# Design review of a three-strand-and-loop site: a 74-residue minibinder against a VCBS repeat-containing protein

The surface covered by this binder is a stretch of β-strand carrying greasy and aromatic side chains, edged by loops that offer histidine, glycine and exposed backbone. A flexible-looking N-terminal segment of the target, which mixes positive charge with small and oily residues, lies against another part of the binder. The target is a VCBS repeat-containing protein from a Deltaproteobacteria bacterium, and the sequence shown may be one domain of it. Every structure and every verdict on binding here was computed; nothing was measured.

Target sequence: MRRALILIAALALTLSSCGGNSGLVATHRDRNGRPDQWVRWINSNQYQIAIDTNGDGRPDVIKTVNNHHLVLVERDRDYNGQVDLVQEYSHGVLQREIHDDDLDGKPESIKTFRPDGSLALIERDPTERGTIDIVEYYDASGHLTRRVARK

Starting binder sequence: MTVEEFKEQIKKGIEEEYPSEKAERMKELLENDEFEELAEMMVASAKDLSPEDIEILKQGLIAALRQKVDELLQ

A model of the two together, with the target as the first chain:
């Protein structure tokens, strides 16, 4: 069941009737009057919250919400215009993190979480060749239980 | 479309989403252009967001409602 009908109705009518911008609305400004927080209305079921945390005029955190549920957080932690951390959510619980700390488009690690929020496994590319070379499995208490090297 | 037609569309959505007592209050707020309190009631269902994110969303809803009404009054 969709519980987002009022937000959807308001957002859809605003987006389709406001013209021009794809529903991007500044919601806060810094001391110099520059926008640093926004909502982007995408469609009747989806919007994004965008935040500029370092004041360079570009959002470095983007949160995507579908049907009142957070589903994705993208972070540019180096402020270079490229996302280096992607966090995927389901029902308010973090499900997966994708880390690309050296910004080469090849994730260094991917963490997968259980529905209870505990870490289930980490897939690692320690040689940075673009392949997952190691998978580490964790029990619900946070203990490493198995490590598998892949070729 | 007119402001009245826009508000009627939003009122129908309120009736579909909210219990009748809350829906009646929200419709009254909409009719009187009390967008801040209306947006506060709308964001109460956003449980997966931090208080900071909820404030951002609330301001986005207020801005969208004010902008649409202003546009339709021209």
């Amino acid at each position: 069941m969709r519980r987002a009908l009022i937000l959807i109705a308001a957002l859809a009518l605003t987006l389709s009737s406001c013209g021009g911008n794809s529903g991007l609305v500044a919601t806060h400004r810094d001391r110099n009057g520059r926008p640093d927080q926004w909502v982007r209305w995408i469609n009747s079921n989806q919007y994004q919250i965008a935040i500029d945390t370092n004041g360079d005029g570009r959002p470095d955190v983007i949160k995507t919400v579908n049907n009142h549920h957070l589903v994705l957080v993208e972070r540019d932690r180096d402020y270079n215009g490229q996302v280096d951390l992607v966090q995927e959510y389901s029902h308010g619980v973090l499900q997966r993190e994708i880390h690309d700390d050296d910004l080469d488009g090849k994730p260094e690690s991917i963490k997968t979480f259980r529905p209870d929020g505990s870490l289930a496994l980490i897939e690692r590319d320690p040689t940075e060749r673009g392949t997952i070379d190691i998978v580490e499995y964790y029990d619900a208490s946070g203990h490493l239980t198995r490590r598998v090297a892949r070729k | 479309m007119t402001v009245e037609e826009f508000k009627e569309q939003i009122k129908k959505g309120i009736e579909e989403e909210y219990p009748s007592e809350k829906a009646e209050r929200m419709k009254e707020l909409l009719e009187n252009d009390e967008f801040e309190e209306l947006a506060e009631m709308m964001v109460a269902s956003a449980k997966d967001l931090s208080p900071e994110d909820i404030e951002i969303l609330k301001q986005g809803l207020i801005a969208a409602l004010r902008q649409k009404v202003d546009e339709l009054l021209q």

In the starting model, the binder's last helix did much of the work on the strands. Its Ile56 lay against target Thr27, Gln37, Ile49 and Ile51, its Leu57 and Leu61 met Trp41, and its Asp53 formed a salt bridge with Lys63. In a loop, binder Asp48 hydrogen-bonded to target His69 and touched Gly92. The first helix, including Phe6, Ile10 and Glu17, faced the target's N-terminal segment. This design was the first baseline. Each candidate below was built on the baseline of the moment and replaced it only if it came out ahead.

The first candidate carried two mutations: leucine in place of Gly13 on the first helix, and isoleucine in place of Gly60 on the last. Gly13 had grazed target Ile6, and Gly60 had grazed Thr27, Val39 and Trp41. The candidate came out behind in the prediction, so the baseline stood. Ile60 did gain contact with Trp41 and Tyr47, but Leu13 found no steady partner, and the binder shifted, losing Asp48's contacts with His69 and Gly92. The added bulk may have forced that shift, though the two mutations were not separated.

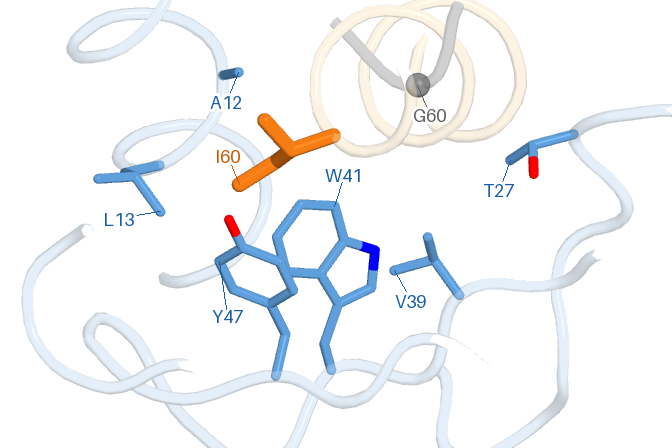
Isoleucine in place of Gly60, with the old side chain gray, the new one orange and target residues including Thr27, Val39, Trp41 and Tyr47 blue. In every panel, a dashed line is a polar contact in that particular model; a bond that most other predictions lack is treated as absent in the text.

The next candidate put arginine in place of Glu17, at the end of the first helix, and alanine in place of Leu57 on the last. Glu17 had rested on target Arg3 and Ala4, and Leu57 on Trp41 and Tyr47. Computed binding went down by a large margin, and the baseline was kept. The model gave no trustworthy placement, so new contacts cannot be read. Losing a large greasy side chain at 57 and reversing the charge at 17 are both plausible causes.

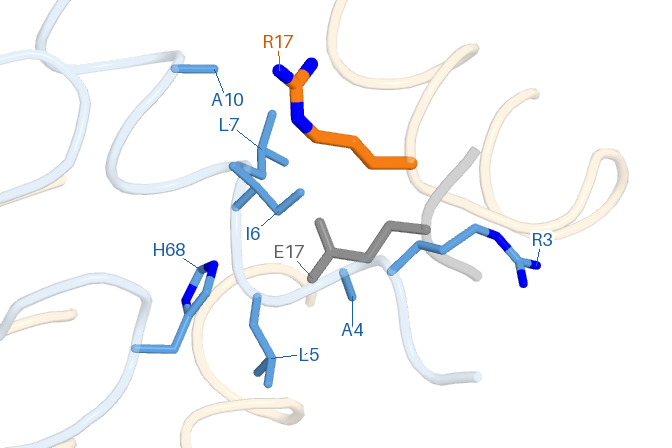
Arginine in place of Glu17, shown with target Arg3, Ala4, Ile6, Leu7 and His68.

A single mutation followed: isoleucine in place of Ala63 on the last helix, where the alanine only brushed target Val25. This candidate came out ahead and became the new baseline. Ile63 settled against both Val25 and Thr27, and Asp48 gained a hydrogen bond to the backbone of Gly92. The likely reason is size: a longer greasy side chain covers more of the strand than alanine can.

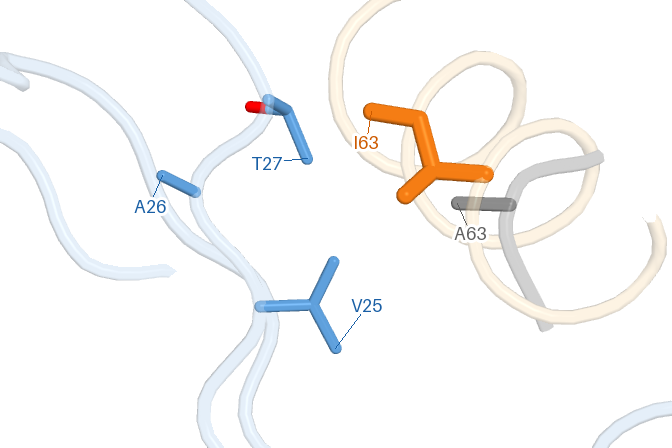
Isoleucine in place of Ala63, shown with target Val25, Ala26 and Thr27.

Two loop mutations came next, methionine in place of Ala46 and glutamate in place of Asp48. Ala46 had made only passing contact with target Tyr47 and His68. Asp48 hydrogen-bonded to His69 and the Gly92 backbone. Computed binding went up, and this candidate became the baseline. Met46 now lay against His68, while Glu48 kept its bond to His69, touched Gly92 and bonded to the Leu70 backbone instead. Greater reach at both positions probably helped, but the pair was not split.

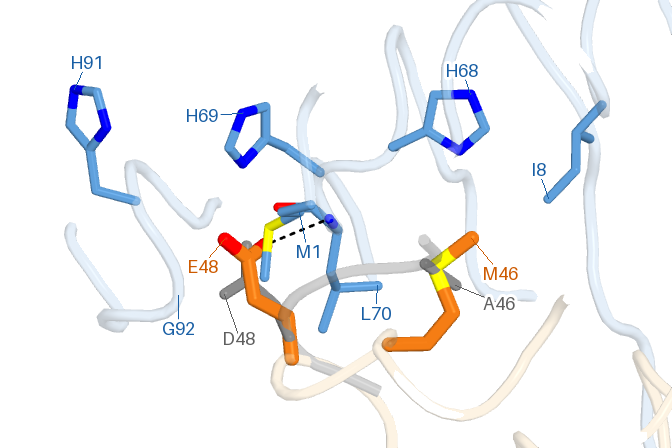
Glutamate in place of Asp48 and methionine in place of Ala46, shown with target His68, His69, Leu70, His91 and Gly92.

Proline in place of Ser45 was tried alone. This loop serine had scarcely met target Met1. The candidate came out behind, leaving the baseline unchanged. Pro45 actually made firmer contact with Met1, so the contacts do not explain the drop.

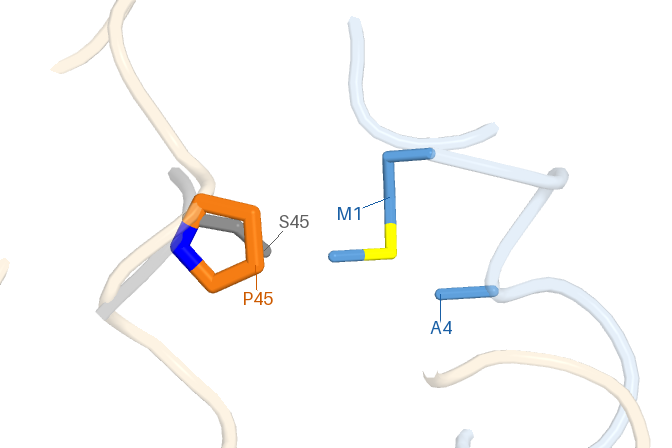
Proline in place of Ser45, shown with target Met1 and Ala4.

Another pair placed phenylalanine in place of Met46 and asparagine in place of Gln59. The methionine lay on target His68, and the glutamine, on the last helix, covered Thr27. In the prediction this candidate fell far behind, and it was dropped. Phe46 reached both Tyr47 and His68, but Asn59 retained only a light touch on Thr27. The shorter side chain at 59 may have cost something; how much of the loss belongs to either mutation is unknown.

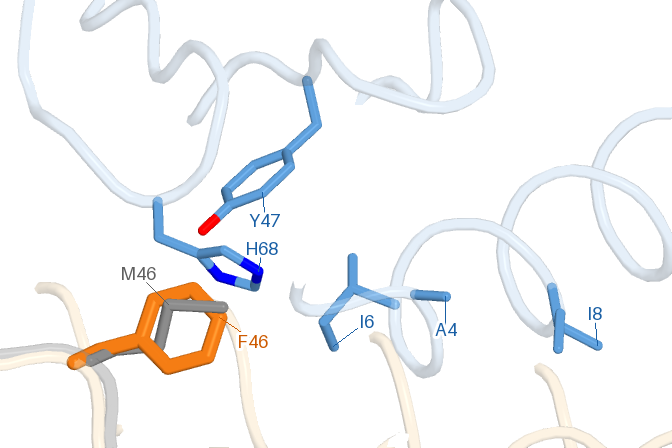
Phenylalanine in place of Met46, shown with target Tyr47 and His68 among its neighbors.

The last helix was changed twice in the following candidate, with proline in place of Ala64 and leucine in place of Glu71. Ala64 sat against target Leu15, and Glu71 made a marginal contact with Cys18. Computed binding went down, and the baseline was retained. Pro64 touched Val25 as well as Leu15, while Leu71 did no more than the glutamate had. Proline tends to disrupt helices, which could outweigh the extra contact.

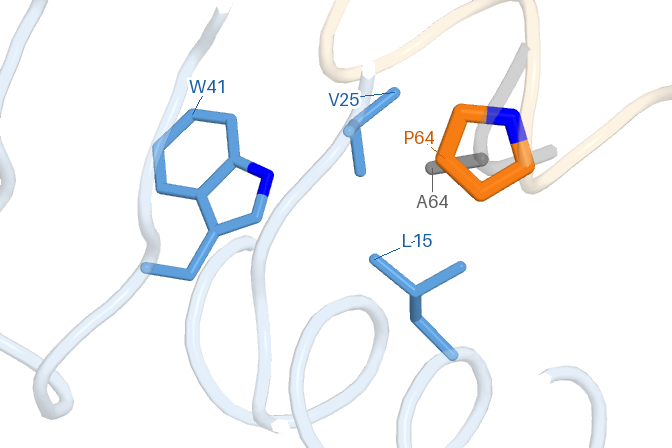
Proline in place of Ala64, shown with target Leu15, Val25 and Trp41.

Isoleucine in place of Glu17 was then paired with glutamate in place of Asp53. In this baseline, Glu17 touched target Arg3, Ala4 and Ile6 and hydrogen-bonded to the Ala4 backbone; Asp53 touched Ile49 and held its salt bridge with Lys63. The candidate came out far behind and was not carried forward. Its placement was too uncertain to show what either new residue did. Isoleucine cannot replace the charge of Glu17, but the change at 53 may also have mattered.

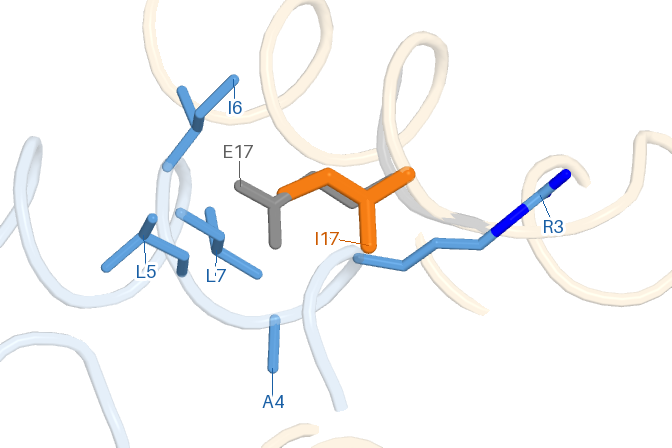
Isoleucine in place of Glu17, laid onto the earlier design's pose, shown with target Arg3, Ala4, Ile6 and Leu7.

At the loop contact, arginine went in place of Glu48, together with leucine in place of Ala64. Glu48 bonded to target His69 and the Leu70 backbone and also touched Gly92; Ala64 leaned on Leu15. This was another large drop in computed binding, and the baseline held. Arg48 kept the bond to His69 but lost the Leu70 bond and the Gly92 contact. Leu64 turned to Val25 and Trp41. The lost loop contacts are a reasonable suspect, though the pair leaves the cause open.

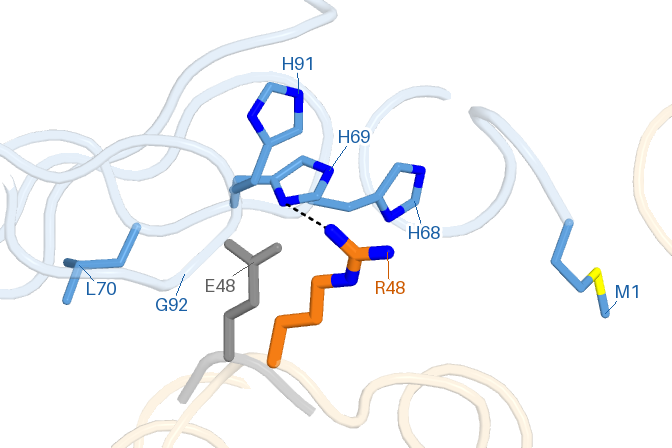
Arginine in place of Glu48, from the candidate that also changed Ala64, shown with target His68, His69, Leu70, His91 and Gly92.

The same arginine in place of Glu48 was next tested by itself, against the same His69, Leu70 and Gly92 contacts. It again came out far behind, so the baseline stayed. Arg48 still touched His69 but bonded to the His91 backbone instead of to His69 and Leu70. This mutation alone is therefore enough for a large predicted loss, probably because arginine cannot reproduce the glutamate's set of hydrogen bonds.

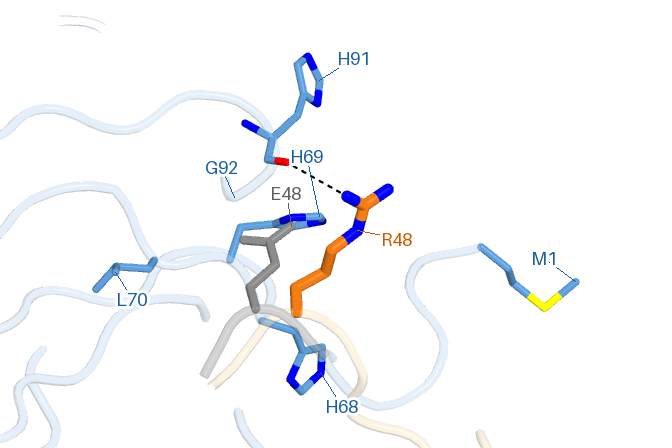
Arginine in place of Glu48 as the only mutation, shown with target His68, His69, Leu70, His91 and Gly92.

Near the end of the last helix, tyrosine was placed in place of Glu71, which had only skimmed target Cys18. The result was level with the baseline, which was kept. Tyr71 found no steady contact. A few first-helix contacts also disappeared, including Ile10 with Leu7 and Glu17 with Arg3, without a visible penalty that the model can explain.

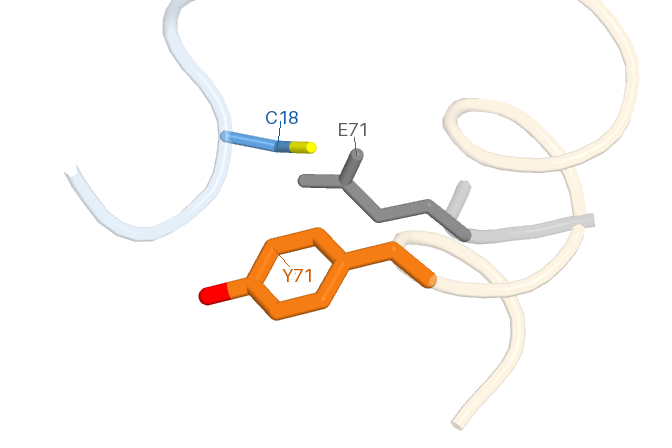
Tyrosine in place of Glu71, shown with target Cys18.

Arginine in place of Glu17 returned, this time alone. The glutamate was still touching target Arg3, Ala4 and Ile6 and bonding to the Ala4 backbone. Computed binding again went down sharply, and the baseline survived. Arg17 lay against Arg3, Ile6 and Leu7. Placing two positive charges together is the likely problem, and the loss here did not need any change at Leu57.

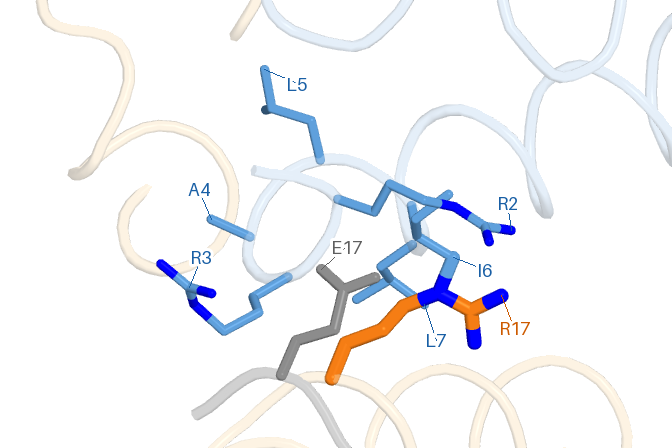
Arginine in place of Glu17 as the only mutation, shown with target Arg3, Ala4, Ile6 and Leu7.

A milder swap, arginine in place of Lys47, followed in the loop. Lys47 had made little more than glancing contact with target Met1. The prediction was essentially unchanged, and the baseline remained. Arg47 had no steady contact, which fits a position that exchanges one positive charge for another at the edge of the site.

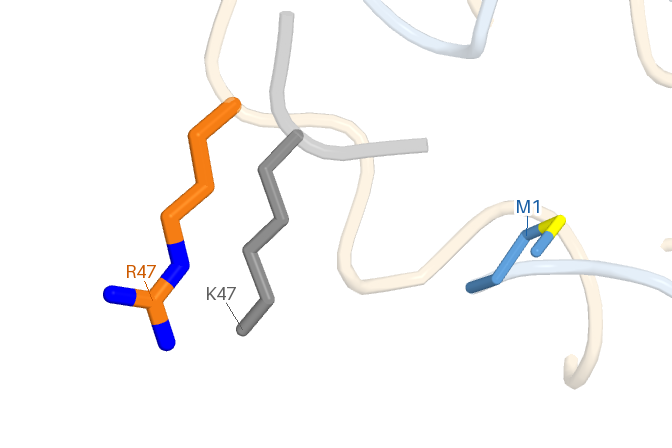
Arginine in place of Lys47, shown with target Met1.

Next, arginine in place of Pro19 was combined with threonine in place of Ile56. Pro19 had grazed target Arg3, whereas Ile56 was buried against Thr27, Gln37, Ile49 and Ile51. This candidate fell far behind and was set aside. Arg19 made no steady contact. Thr56 kept Thr27 and Ile49 and gained a hydrogen bond to Gln37, but no longer covered Ile51. A smaller, more polar side chain probably suits this greasy patch poorly, although Arg19 was not tested apart.

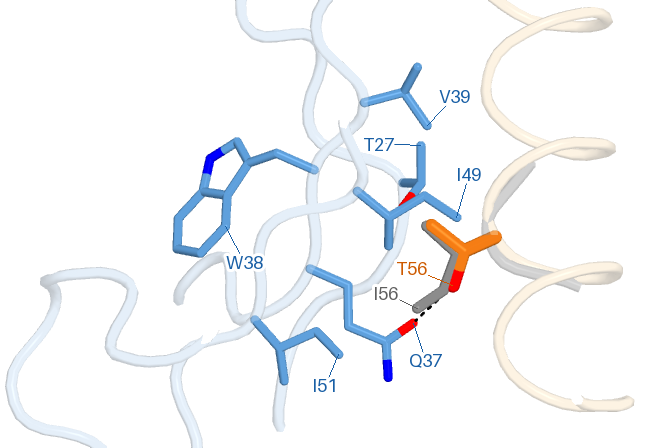
Threonine in place of Ile56, shown with target Thr27, Gln37, Ile49 and Ile51.

Serine in place of Glu17 was then joined to proline in place of Ser45. Glu17 had its contacts with target Arg3, Ala4 and Ile6, and Ser45 its faint one with Met1. The candidate came out ahead and became the baseline. The binder moved: Ser17 now lay loosely near Ser44, Asn45 and His68, and Pro45 pressed on His68. Binder Ile10 and Met42 reached Trp41, and Tyr18 reached His68, while several contacts with Leu7 and Leu11 were given up. Since proline alone had fallen behind, serine mattered to the gain, perhaps because a small neutral residue permits the new placement. Serine alone was not tried.

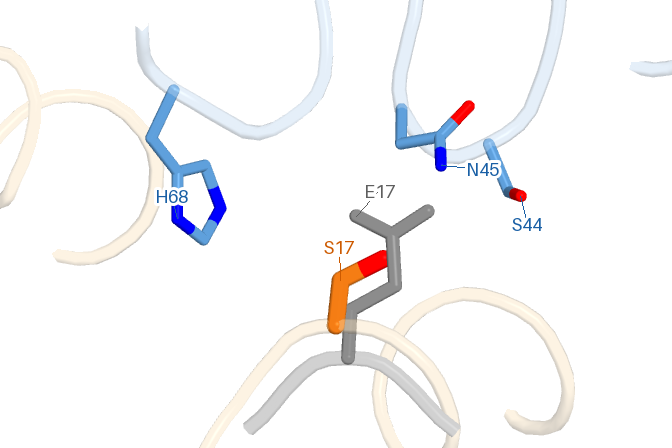
Serine in place of Glu17, with the old binder laid onto the new pose, shown with target Ser44, Asn45 and His68.

On this new baseline, glutamate went back in place of Ser17, along with valine in place of Met46. Ser17 made only loose contacts, but Met46 now covered target Tyr47, Val65 and His68. Computed binding went down, so the baseline was kept. Glu17 returned to Arg3 and Ala4, Val46 had no steady contact, and the binder shifted away from the new contacts of Ile10, Tyr18 and Met42. Glutamate's attraction to Arg3 may favor the older placement, and valine is shorter than methionine; their shares cannot be separated.

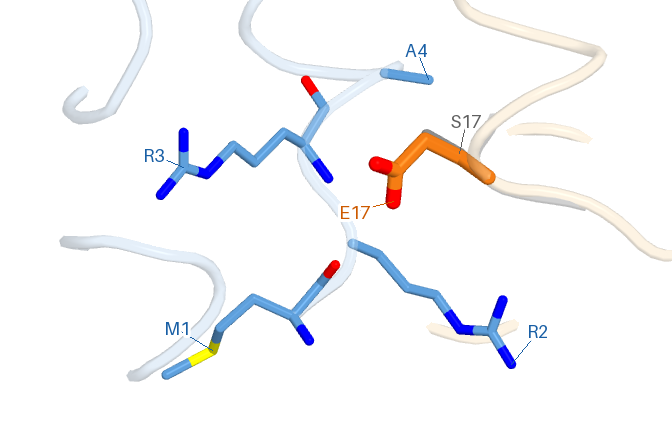
Glutamate in place of Ser17, with the old binder laid onto the new pose, shown with target Arg3 and Ala4 among its neighbors.

Aspartate in place of Gln9 and isoleucine in place of Pro45 formed the next candidate. Gln9 had no steady target contact, while Pro45 sat on target His68. The prediction put this candidate behind, and the baseline did not change. Asp9 still touched nothing steadily, and Ile45 met Ala4 instead of His68. The binder again shifted, losing the contacts of Ile10 and Met42 with Trp41. Nothing in the contacts shows which mutation caused the move.

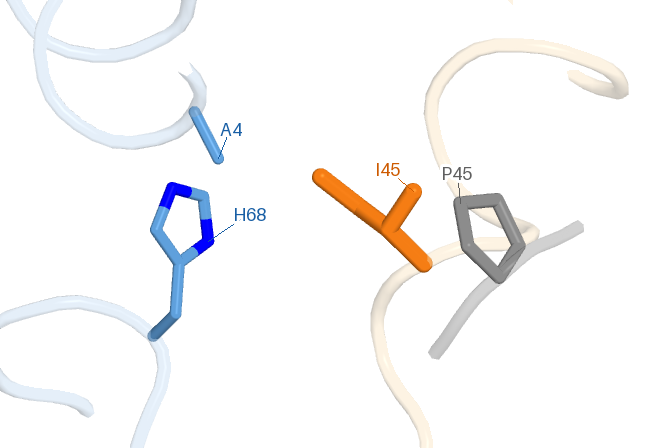
Isoleucine in place of Pro45, with the old binder laid onto the new pose, shown with target Ala4 and His68.

Methionine in place of Glu16 changed a first-helix residue that had barely met target Ser44. The candidate finished level with the baseline, which was retained. Met16 found no steady contact, consistent with a position that contributes little directly.

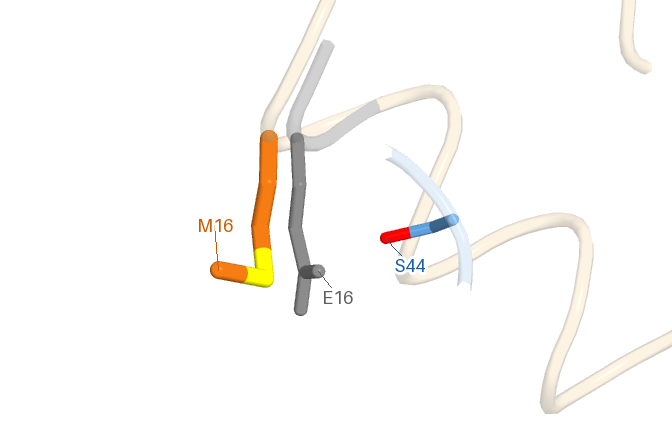
Methionine in place of Glu16, shown with target Ser44.

The final candidate placed isoleucine in place of Glu48 and tyrosine in place of Leu61. Glu48 was bonded to target His69 and to the backbones of Leu70 and Gly92, and Leu61 covered Trp41 and Tyr47. It came out far behind, and the baseline stood. Ile48 touched His69 and His91 but, lacking a polar group, could not make those hydrogen bonds. Tyr61 reached Leu15 and Trp41 but lost Tyr47, and the binder shifted once more. The loss at 48 is a likely contributor, not a proven sole cause.

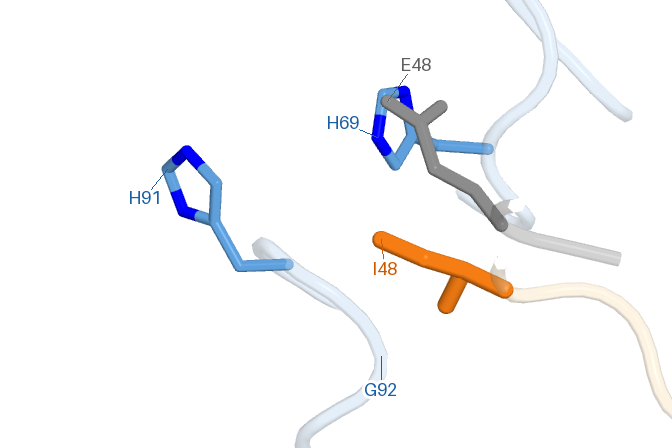
Isoleucine in place of Glu48, with the old binder laid onto the new pose, shown with target His69, His91 and Gly92.

The best design overall was therefore the baseline with Ser17, Pro45, Met46, Glu48 and Ile63. It came out far ahead of the starting design in the prediction, with a confidently modelled interface.

Final binder sequence: MTVEEFKEQIKKGIEESYPSEKAERMKELLENDEFEELAEMMVAPMKELSPEDIEILKQGLIIALRQKVDELLQ

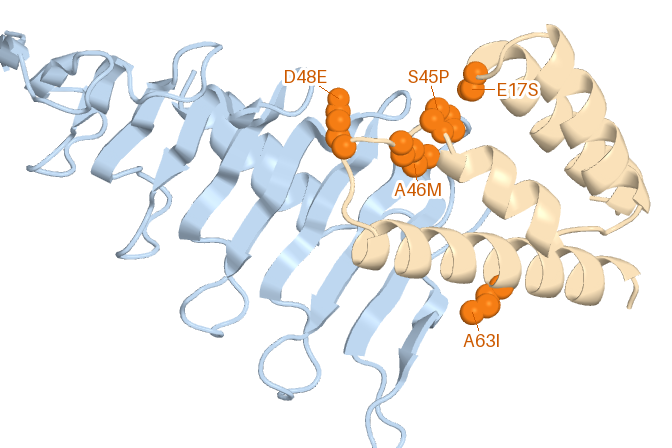
The whole final complex, with the target pale blue, the binder pale orange and the side chains that differ from the start shown as orange spheres.

For this target, the predictions favor a last helix that keeps greasy side chains on the strands. Ile56 covers Gln37, Ile49 and Ile51, Leu57 and Leu61 cover the area around Trp41 and Tyr47, and Ile63 extends the cover to Val25. Of these, only the gain from isoleucine at 63 was shown in isolation; the losses from smaller or more polar replacements at 56 and 57 came in pairs. Asp53 pairs with Lys63 and is best left alone, since lengthening it was tried only alongside another mutation. Gln59 holds Thr27, and shortening it remains suspect for the same reason.

The loop wants a glutamate at 48, long enough and polar enough to bond with His69 and nearby backbone. Arginine there was costly by itself, and isoleucine was costly in a pair. Position 46 favors methionine, a flexible greasy side chain against Tyr47, Val65 and His68, though every test of it came with a partner. Positions 17 and 45 should be treated together: serine with proline was favored, proline with the original glutamate was not, and arginine at 17 next to Arg3 is to be avoided. Positions 16, 47 and 71 tolerated the single changes tried and offer little leverage. Finally, a new contact is not a gain in itself, because several candidates added contacts and still came out behind, often when the whole binder moved.